Editing a nanobody against a HEAT repeat domain-containing protein from Actinomycetota

Target sequence: MAGNEDLEKLSSKELHDRAVKTAVRHGDVKFLWRLLTSIPAAEAAAGNLGESEADIKYVLPMLDDYIHAGDGEIAEVLRPFYLEYLTEHS

Starting nanobody, numbered sequentially along the chain: QVQLVESGGGLVQPGGSLRLSCAASGFLSGSFALSWVRQAPGEGFEWVSSILGGGHTLDGDSAKGRFTTSRDDAKNTLYLQMSNLQPEDTGVYYCATLGFDPNYHPDLSWGQGTQVTVSS

Folding the sequences together gives this model.
């Protein structure tokens, strides 16, 4: 039996990995696109980008790199997003 | 590797309609999700809609009630029928495939986009 996990004790990488696996297993395209479209703003919030690197040609490599790693400052910025999703799909 | 080419964009008056097409080379069988995503000038990307392998559609908030996503497997083509267009719908529209590799990572392919401009 899966009991209530204390999601707040998981690292942001662990939350990322679980949220992505859960979304993929359930075919949750809405969540996956919400995540993908949130990454550029999270990069800016983490102070990693100067502004206006919003051109899709620059963003696509960043999306690919982050979604495979799921760690670092971006994962910390996105932590509430992962917590919300996993709480709704626990 | 899937290659995606969008077409059908253009200039339209408010309240008007357009039909976008996305031709895919070789991939729609066993597909996971085919999607439309848009980007307005100076803004981030917005997911518009998706159609799943079984034909079920999922709409983002901006598409609900106005846009219809469909596909034609014989032509390997994804469509977005847009109606009652408003200036806020102006942007570059991309089609994308969303697949999954064995490790449950999303696998993305994007087209080059087609411009939609809604203006008087």
């Amino acid at each position: 039996m899966a009991g209530n996990e204390d999601l707040e004790k998981l690292s942001s990488k662990e939350l990322h990995d679980r949220a992505v696996k859960t979304a993929v297993r359930h075919g949750d395209v809405k969540f996956l696109w919400r995540l993908l479209t949130s990454i550029p703003a999270a990069e800016a919030a983490a102070g990693n980008l100067g502004e206006s690197e919003a051109d899709i040609k620059y963003v696509l490599p960043m999306l690919d790199d982050y979604i495979h790693a799921g760690d670092g400052e971006i994962a910390e910025v996105l932590r509430p997003f992962y917590l919300e999703y996993l709480t709704e799909h626990s | 590797q899937v290659q995606l080419v969008e077409s059908g964009g253009g200039l339209v008056q408010p309240g008007g309609s357009l039909r976008l097409s996305c031709a895919a080379s070789g991939f729609l069988s066993g597909s996971f999700a085919l999607s439309w995503v848009r980007q307005a000038p100076g803004e981030g990307f917005e997911w518009v809609s998706s159609i799943l392998g079984g034909g079920h559609t999922l709409d983002g908030d901006s598409a609900k009630g106005r846009f219809t996503t469909s596909r034609d497997d014989a032509k390997n083509t994804l469509y977005l029928q847009m109606s009652n267009l408003q200036p806020e719908d102006t942007g570059v529209y991309y089609c994308a495939t969303l697949g999954f590799d064995p490790n449950y990572h999303p696998d993305l392919s994007w087209g080059q986009g087609t411009q939609v401009t809604v203006s008087s």

Every structure and change in binding described here is a computer prediction, with nothing measured at the bench.

1. The first mutant is L98V, in CDR3 of the nanobody, where the leucine packs against target L32 and W33. It ranks lower than the starting design. The model no longer places the nanobody with confidence, so there are no new contacts to read. Valine is also hydrophobic, but it is shorter and branches next to the backbone, so it may not reach the same surface.

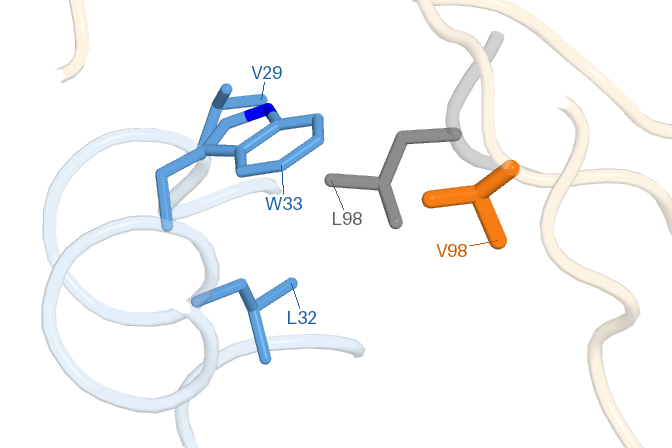
L98V laid onto the earlier design's pose near target V29, L32 and W33, with the old side chain gray, the new one orange and target residues blue. In every panel, a dashed line is a polar contact in that particular model; the text follows the consensus of the predictions, so the two can differ.

2. S50R/L52Y changes CDR2, where S50 grazes target V29 and W33, and L52 only brushes V29. The predicted effect is negative. No reliable pose emerges. A long, charged arginine could be hard to fit beside these nonpolar residues, but the tyrosine may share the blame.

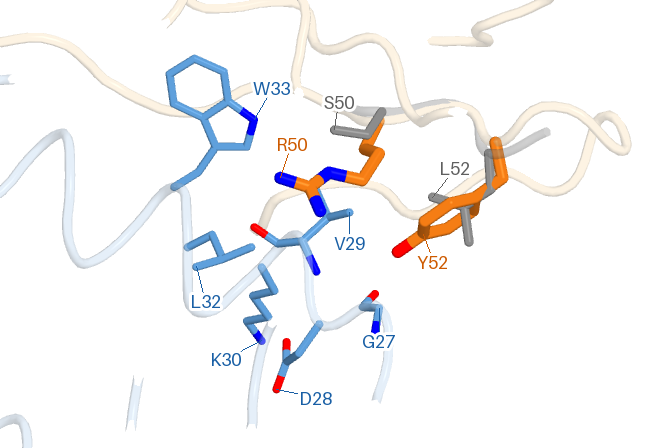
S50R/L52Y laid onto the earlier design's pose, by target V29, K30 and W33.

3. L58I/L98R replaces the CDR2 leucine resting on target V29 and the CDR3 leucine on target L32 and W33. This mutant underperforms in silico, and its placement is uncertain. Burying a charge in a hydrophobic patch is a plausible cost, although the effect of L58I cannot be separated out.

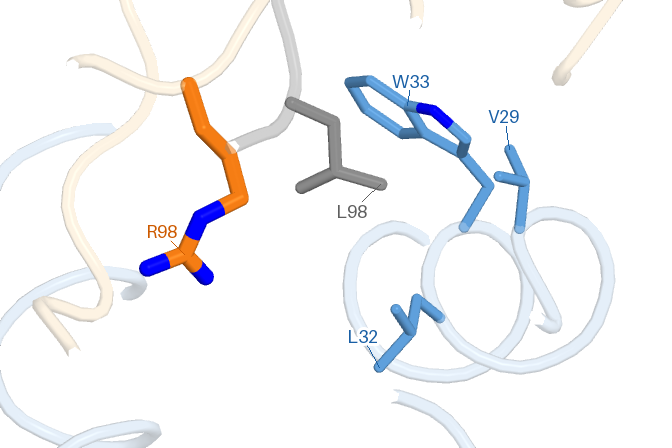
L98R laid onto the earlier design's pose, with target V29, L32 and W33.

4. S50N alone alters the serine at the edge of target V29 and W33. By the score it is inferior to the starting design, which remains the running best. Again the pose is unreliable. Even a modest, uncharged enlargement is poorly tolerated, perhaps because serine's particular size and hydroxyl suit this spot.

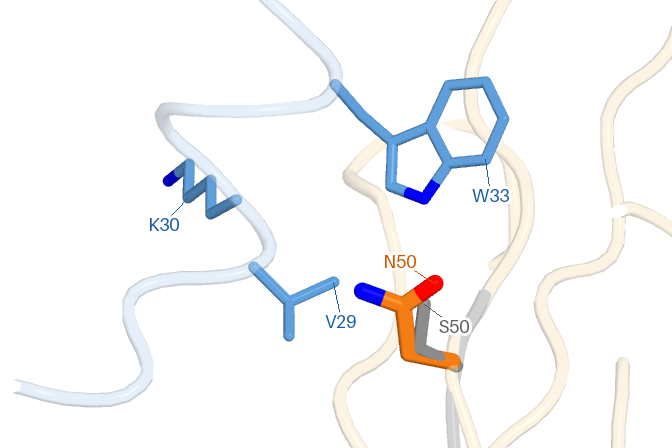
S50N laid onto the earlier design's pose, beside target V29, K30 and W33.

5. P106L swaps a CDR3 proline that lies against target I67. The mutant ranks higher and becomes the running best. The pose shifts, and the leucine keeps I67 while also reaching target V24 and L32. A longer aliphatic side chain probably bridges these hydrophobic helix surfaces better, and removing proline's backbone constraint may help the loop settle.

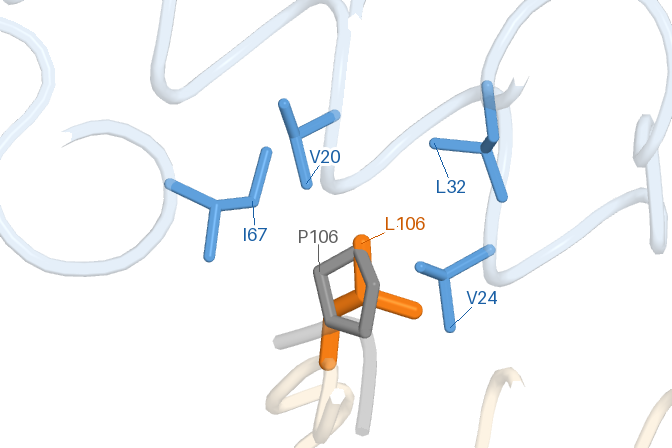
P106L among target V20, V24, L32 and I67.

6. On that background, L52V/Y104W changes the leucine skimming target V29 and the CDR3 tyrosine now lying on target V24 and R25. The predicted effect is about neutral, and neither edit is kept. V52 still hardly meets V29, while W104 holds V24 but not R25. Nanobody F32 gains packing on target G27, V29 and L32 as nanobody F100 loses L32, so gains and losses may cancel.

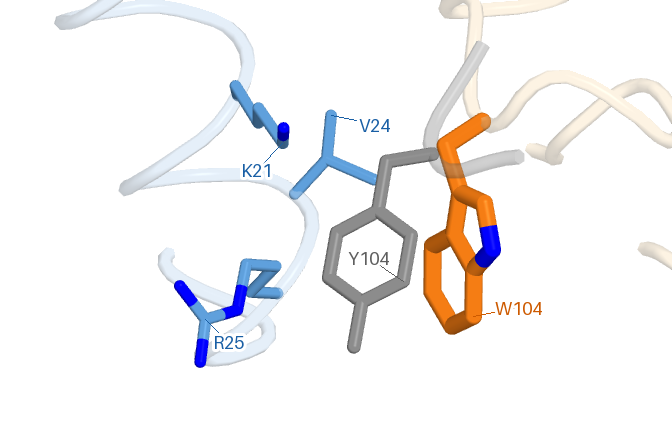
Y104W with target K21, V24 and R25.

7. L52F/L58E edits CDR2 on either side of its turn, with L52 in marginal contact with target V29 and L58 packed on it. The pair outperforms the running best in silico and is carried forward. F52 now packs on V29, and E58 retains that contact, presumably through its methylene groups. Nanobody S50 also packs on V29, nanobody F32 meets target G27, and Y104 hydrogen-bonds to target R25, though L106 and L108 let go of target L32 and L36, respectively. Fuller coverage of V29 by the ring is a reasonable explanation, but this mutant cannot apportion the credit.

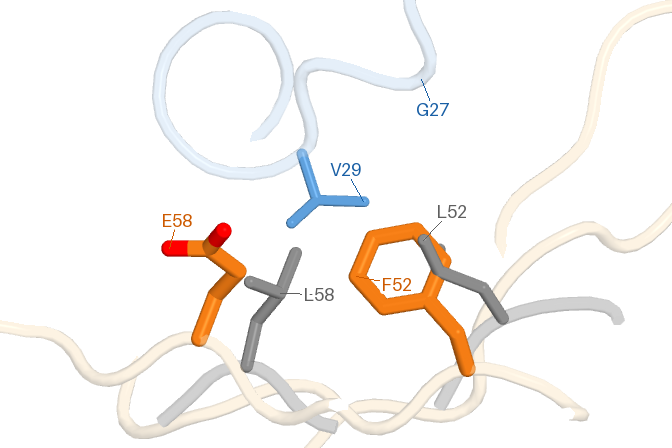
L52F/L58E next to target G27 and V29.

8. G99S adds a side chain to a CDR3 glycine with no consistent target contact. The mutant ranks below the running best. The serine finds no steady partner either, yet nanobody L98 loses target L32, L106 loses target L63, and H105 loses a hydrogen bond to target H68. Glycine may permit a backbone shape that positions the rest of the loop.

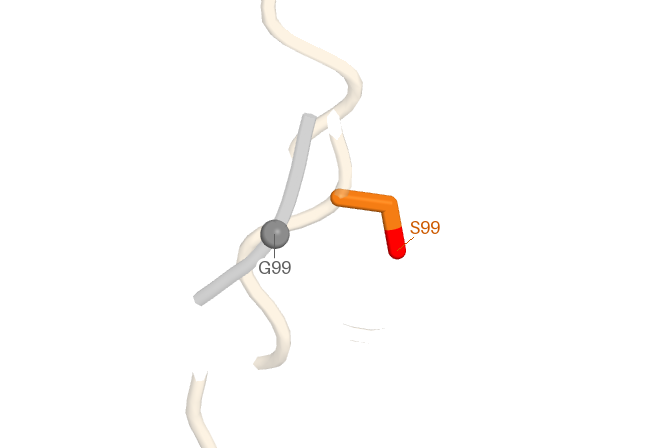
G99S, with no target residue near enough to draw.

9. D59F/L108V pairs a CDR2 aspartate that has no stable target contact with a CDR3 leucine lying on target W33 and L60. The predicted effect is negative. F59 stays off the target, and V108 packs on target L36 instead. Nanobody F45 gains target T37 and P40, and W110 gains target L63, but L106 loses L63 and the bond from Y104 to target R25 disappears. Shortening the leucine may loosen the core, though D59F could also contribute.

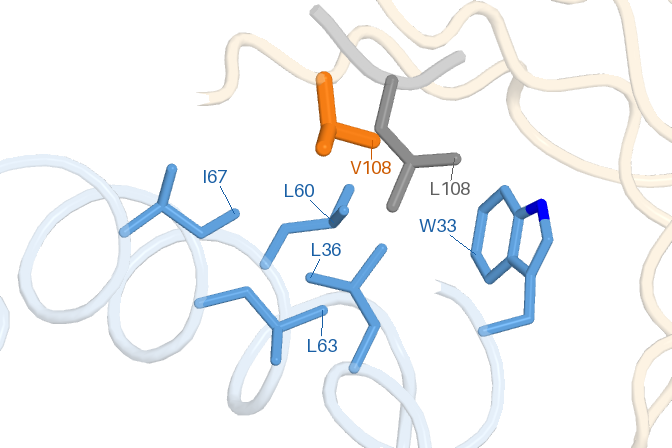
L108V amid target W33, L36, L60, L63 and I67.

10. S50A/L108W removes the hydroxyl of the serine on target V29 and enlarges the leucine on target W33 and L60. It underperforms the running best in silico by a wide margin. The model cannot settle on a pose. Tryptophan may be too bulky for the space between the target's helices, but position 50 has also been sensitive, so either edit could be responsible.

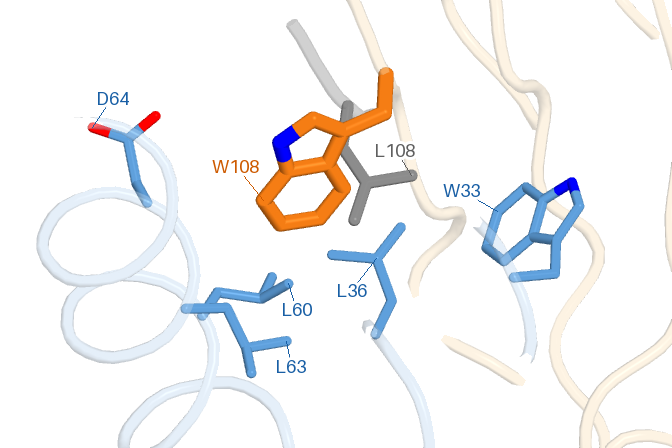
L108W with target W33, L36, L60, L63 and D64.

11. A96P alters the alanine at the base of CDR3, which sits against target W33. The mutant is inferior by the score. Proline still touches W33, but nanobody S50 and E58 lose target V29, and framework Y94 loses target I56. Proline lacks a backbone NH and fits poorly in a strand, so a distortion may spread to distant contacts.

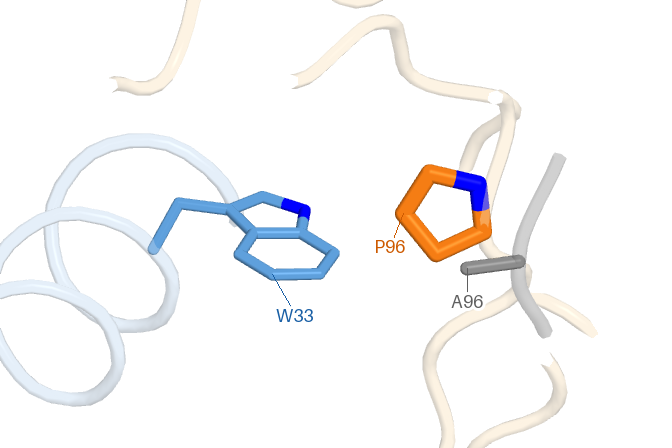
A96P beside target W33.

12. F32M/H105R replaces a CDR1 phenylalanine on target G27, V29 and L32, and a CDR3 histidine that packs on and hydrogen-bonds to target H68. This mutant ranks higher and takes over as the running best. M32 keeps G27 and L32 and trades V29 for target V24, while R105 preserves the hydrogen bond. In the framework, Q39 gains packing on target D55 and a hydrogen bond to the backbone of target I56, and F45 gains target W33. Nanobody S50 loses target V29, and L98 loses target L32. The more flexible side chains may let the whole nanobody seat better, but neither edit is tested alone.

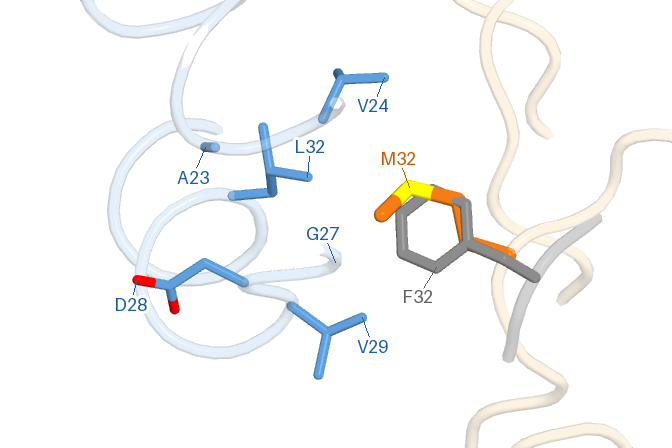
F32M near target V24, G27, V29 and L32.

13. L108V now comes by itself, shortening the leucine on target W33 and L60. The predicted effect is strongly negative. The valine only grazes target W33 and L36, and although nanobody L98 picks up target V29 and L32, F45 loses target W33, L36 and L63. Leucine's reach appears to support the neighboring framework packing as well as its own.

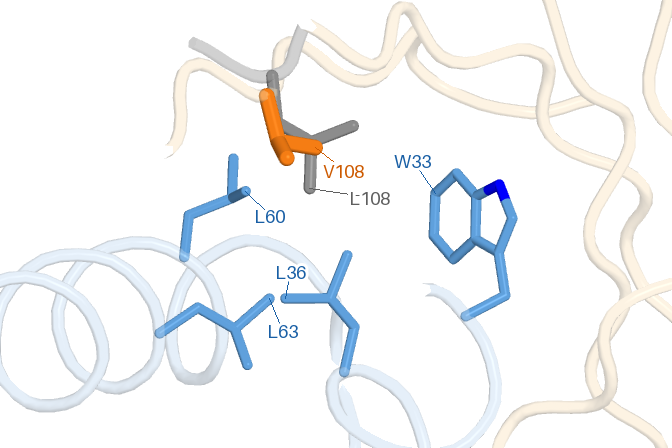
L108V with target W33, L36, L60 and L63.

14. A33G/F100Y changes a CDR1 alanine that brushes target V29 and a CDR3 phenylalanine packed on target V20, V24 and L32. It ranks far lower than the running best. G33 has no steady contact, and Y100 retains only V24. Nanobody L98 and L106 gain target L32, and the L106 backbone bonds to target H68, but Q39 loses target D55 and I56 while F45 loses target W33. A hydroxyl may be unwelcome in this nonpolar patch, or glycine may loosen CDR1.

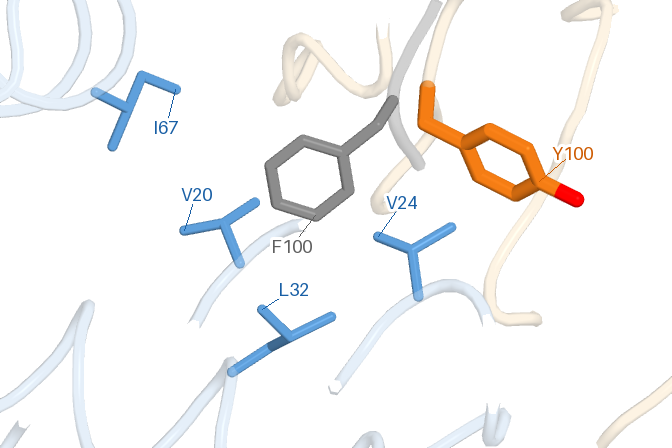
F100Y among target V20, V24, L32 and I67.

15. F52L restores the original leucine in place of the ring on target V29. By the score, the mutant is far inferior. L52 makes only glancing contact with target G27 and V29. Nanobody M32 loses target G27 and L32, and Q39 loses target D55, despite new packing by S50, L106 and L108. In this background, the ring seems to help hold CDR1 and CDR2 against the target.

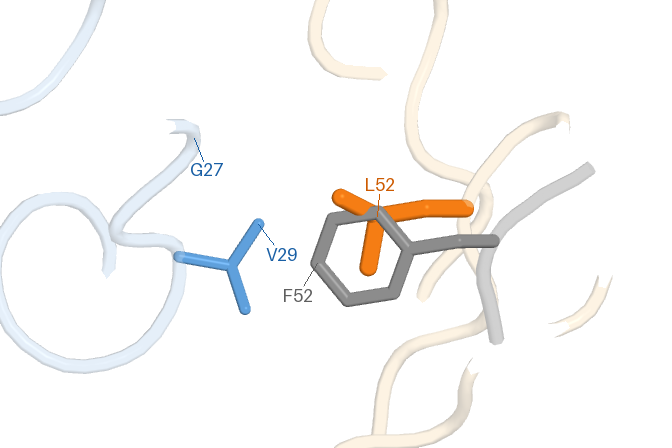
F52L by target G27 and V29.

16. F52L/D107I combines the same reversion at target V29 with replacement of a CDR3 aspartate that has no lasting target contact. It ranks about level with the running best and is not adopted. Here L52 does pack on V29, while I107 stays off the target. D107I evidently offsets the predicted cost of the reversion, in a way its contacts do not explain. Good packing on V29 may therefore matter more than aromaticity itself.

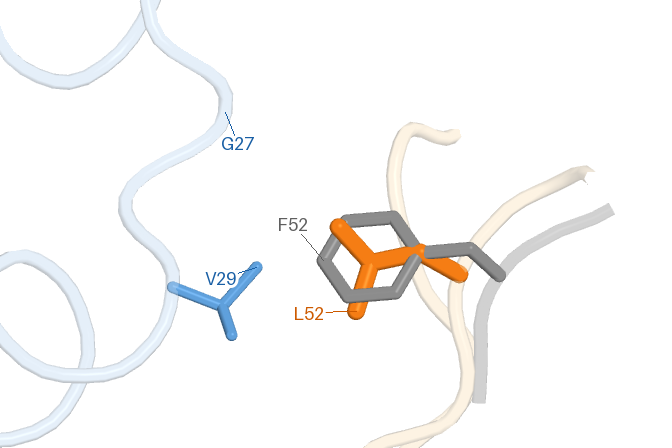
F52L in the double mutant, with target G27 and V29.

The best design overall is mutant 12, which carries F32M/L52F/L58E/H105R/P106L. It ranks far higher than the starting nanobody, and its interface is predicted with confidence.

Final sequence: QVQLVESGGGLVQPGGSLRLSCAASGFLSGSMALSWVRQAPGEGFEWVSSIFGGGHTEDGDSAKGRFTTSRDDAKNTLYLQMSNLQPEDTGVYYCATLGFDPNYRLDLSWGQGTQVTVSS

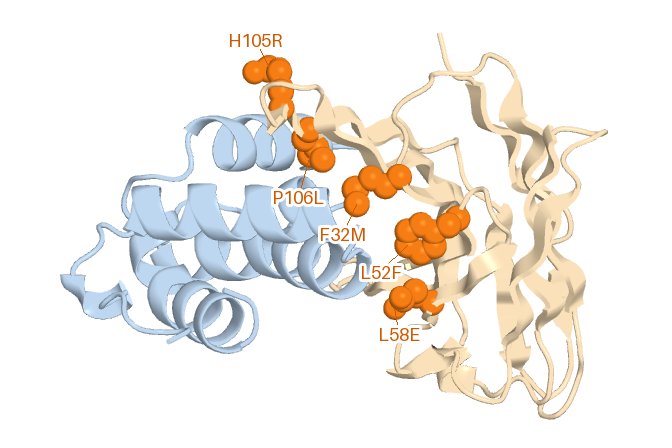
The whole final complex, with the target pale blue, the nanobody pale orange and side chains that differ from the start as orange spheres.

The predictions favor a binder that surrounds target W33 and covers the hydrophobic helix faces nearby. Nanobody S35 hydrogen-bonds to W33, while V37, F45, W47, A96, L98, L108 and W110 pack around it. Framework Q39, F45, Y94 and W110 also cover target I56, with Q39 and W110 bonding to its backbone. These framework contacts are modelled but never tested by direct edits.

In CDR3, the predictions favor leucine at 98 and 108, where valine falls short, and leucine over proline at 106, which ends up on target L36, L63 and I67. Nanobody F100 and M32 supply nonpolar cover for target V24 and L32, and position 52 needs a hydrophobic side chain that packs on target V29, with phenylalanine the safer choice. Polar side chains are accommodated at nanobody E58 and at R105, which bonds to target H68, although each arrived with another edit.

The results argue against replacing nanobody S50, G99 or A96 in the ways tried. Less certainly, because the edits came in pairs, they also argue against a charge at nanobody position 98, a hydroxyl at 100 and a bulky ring at 108.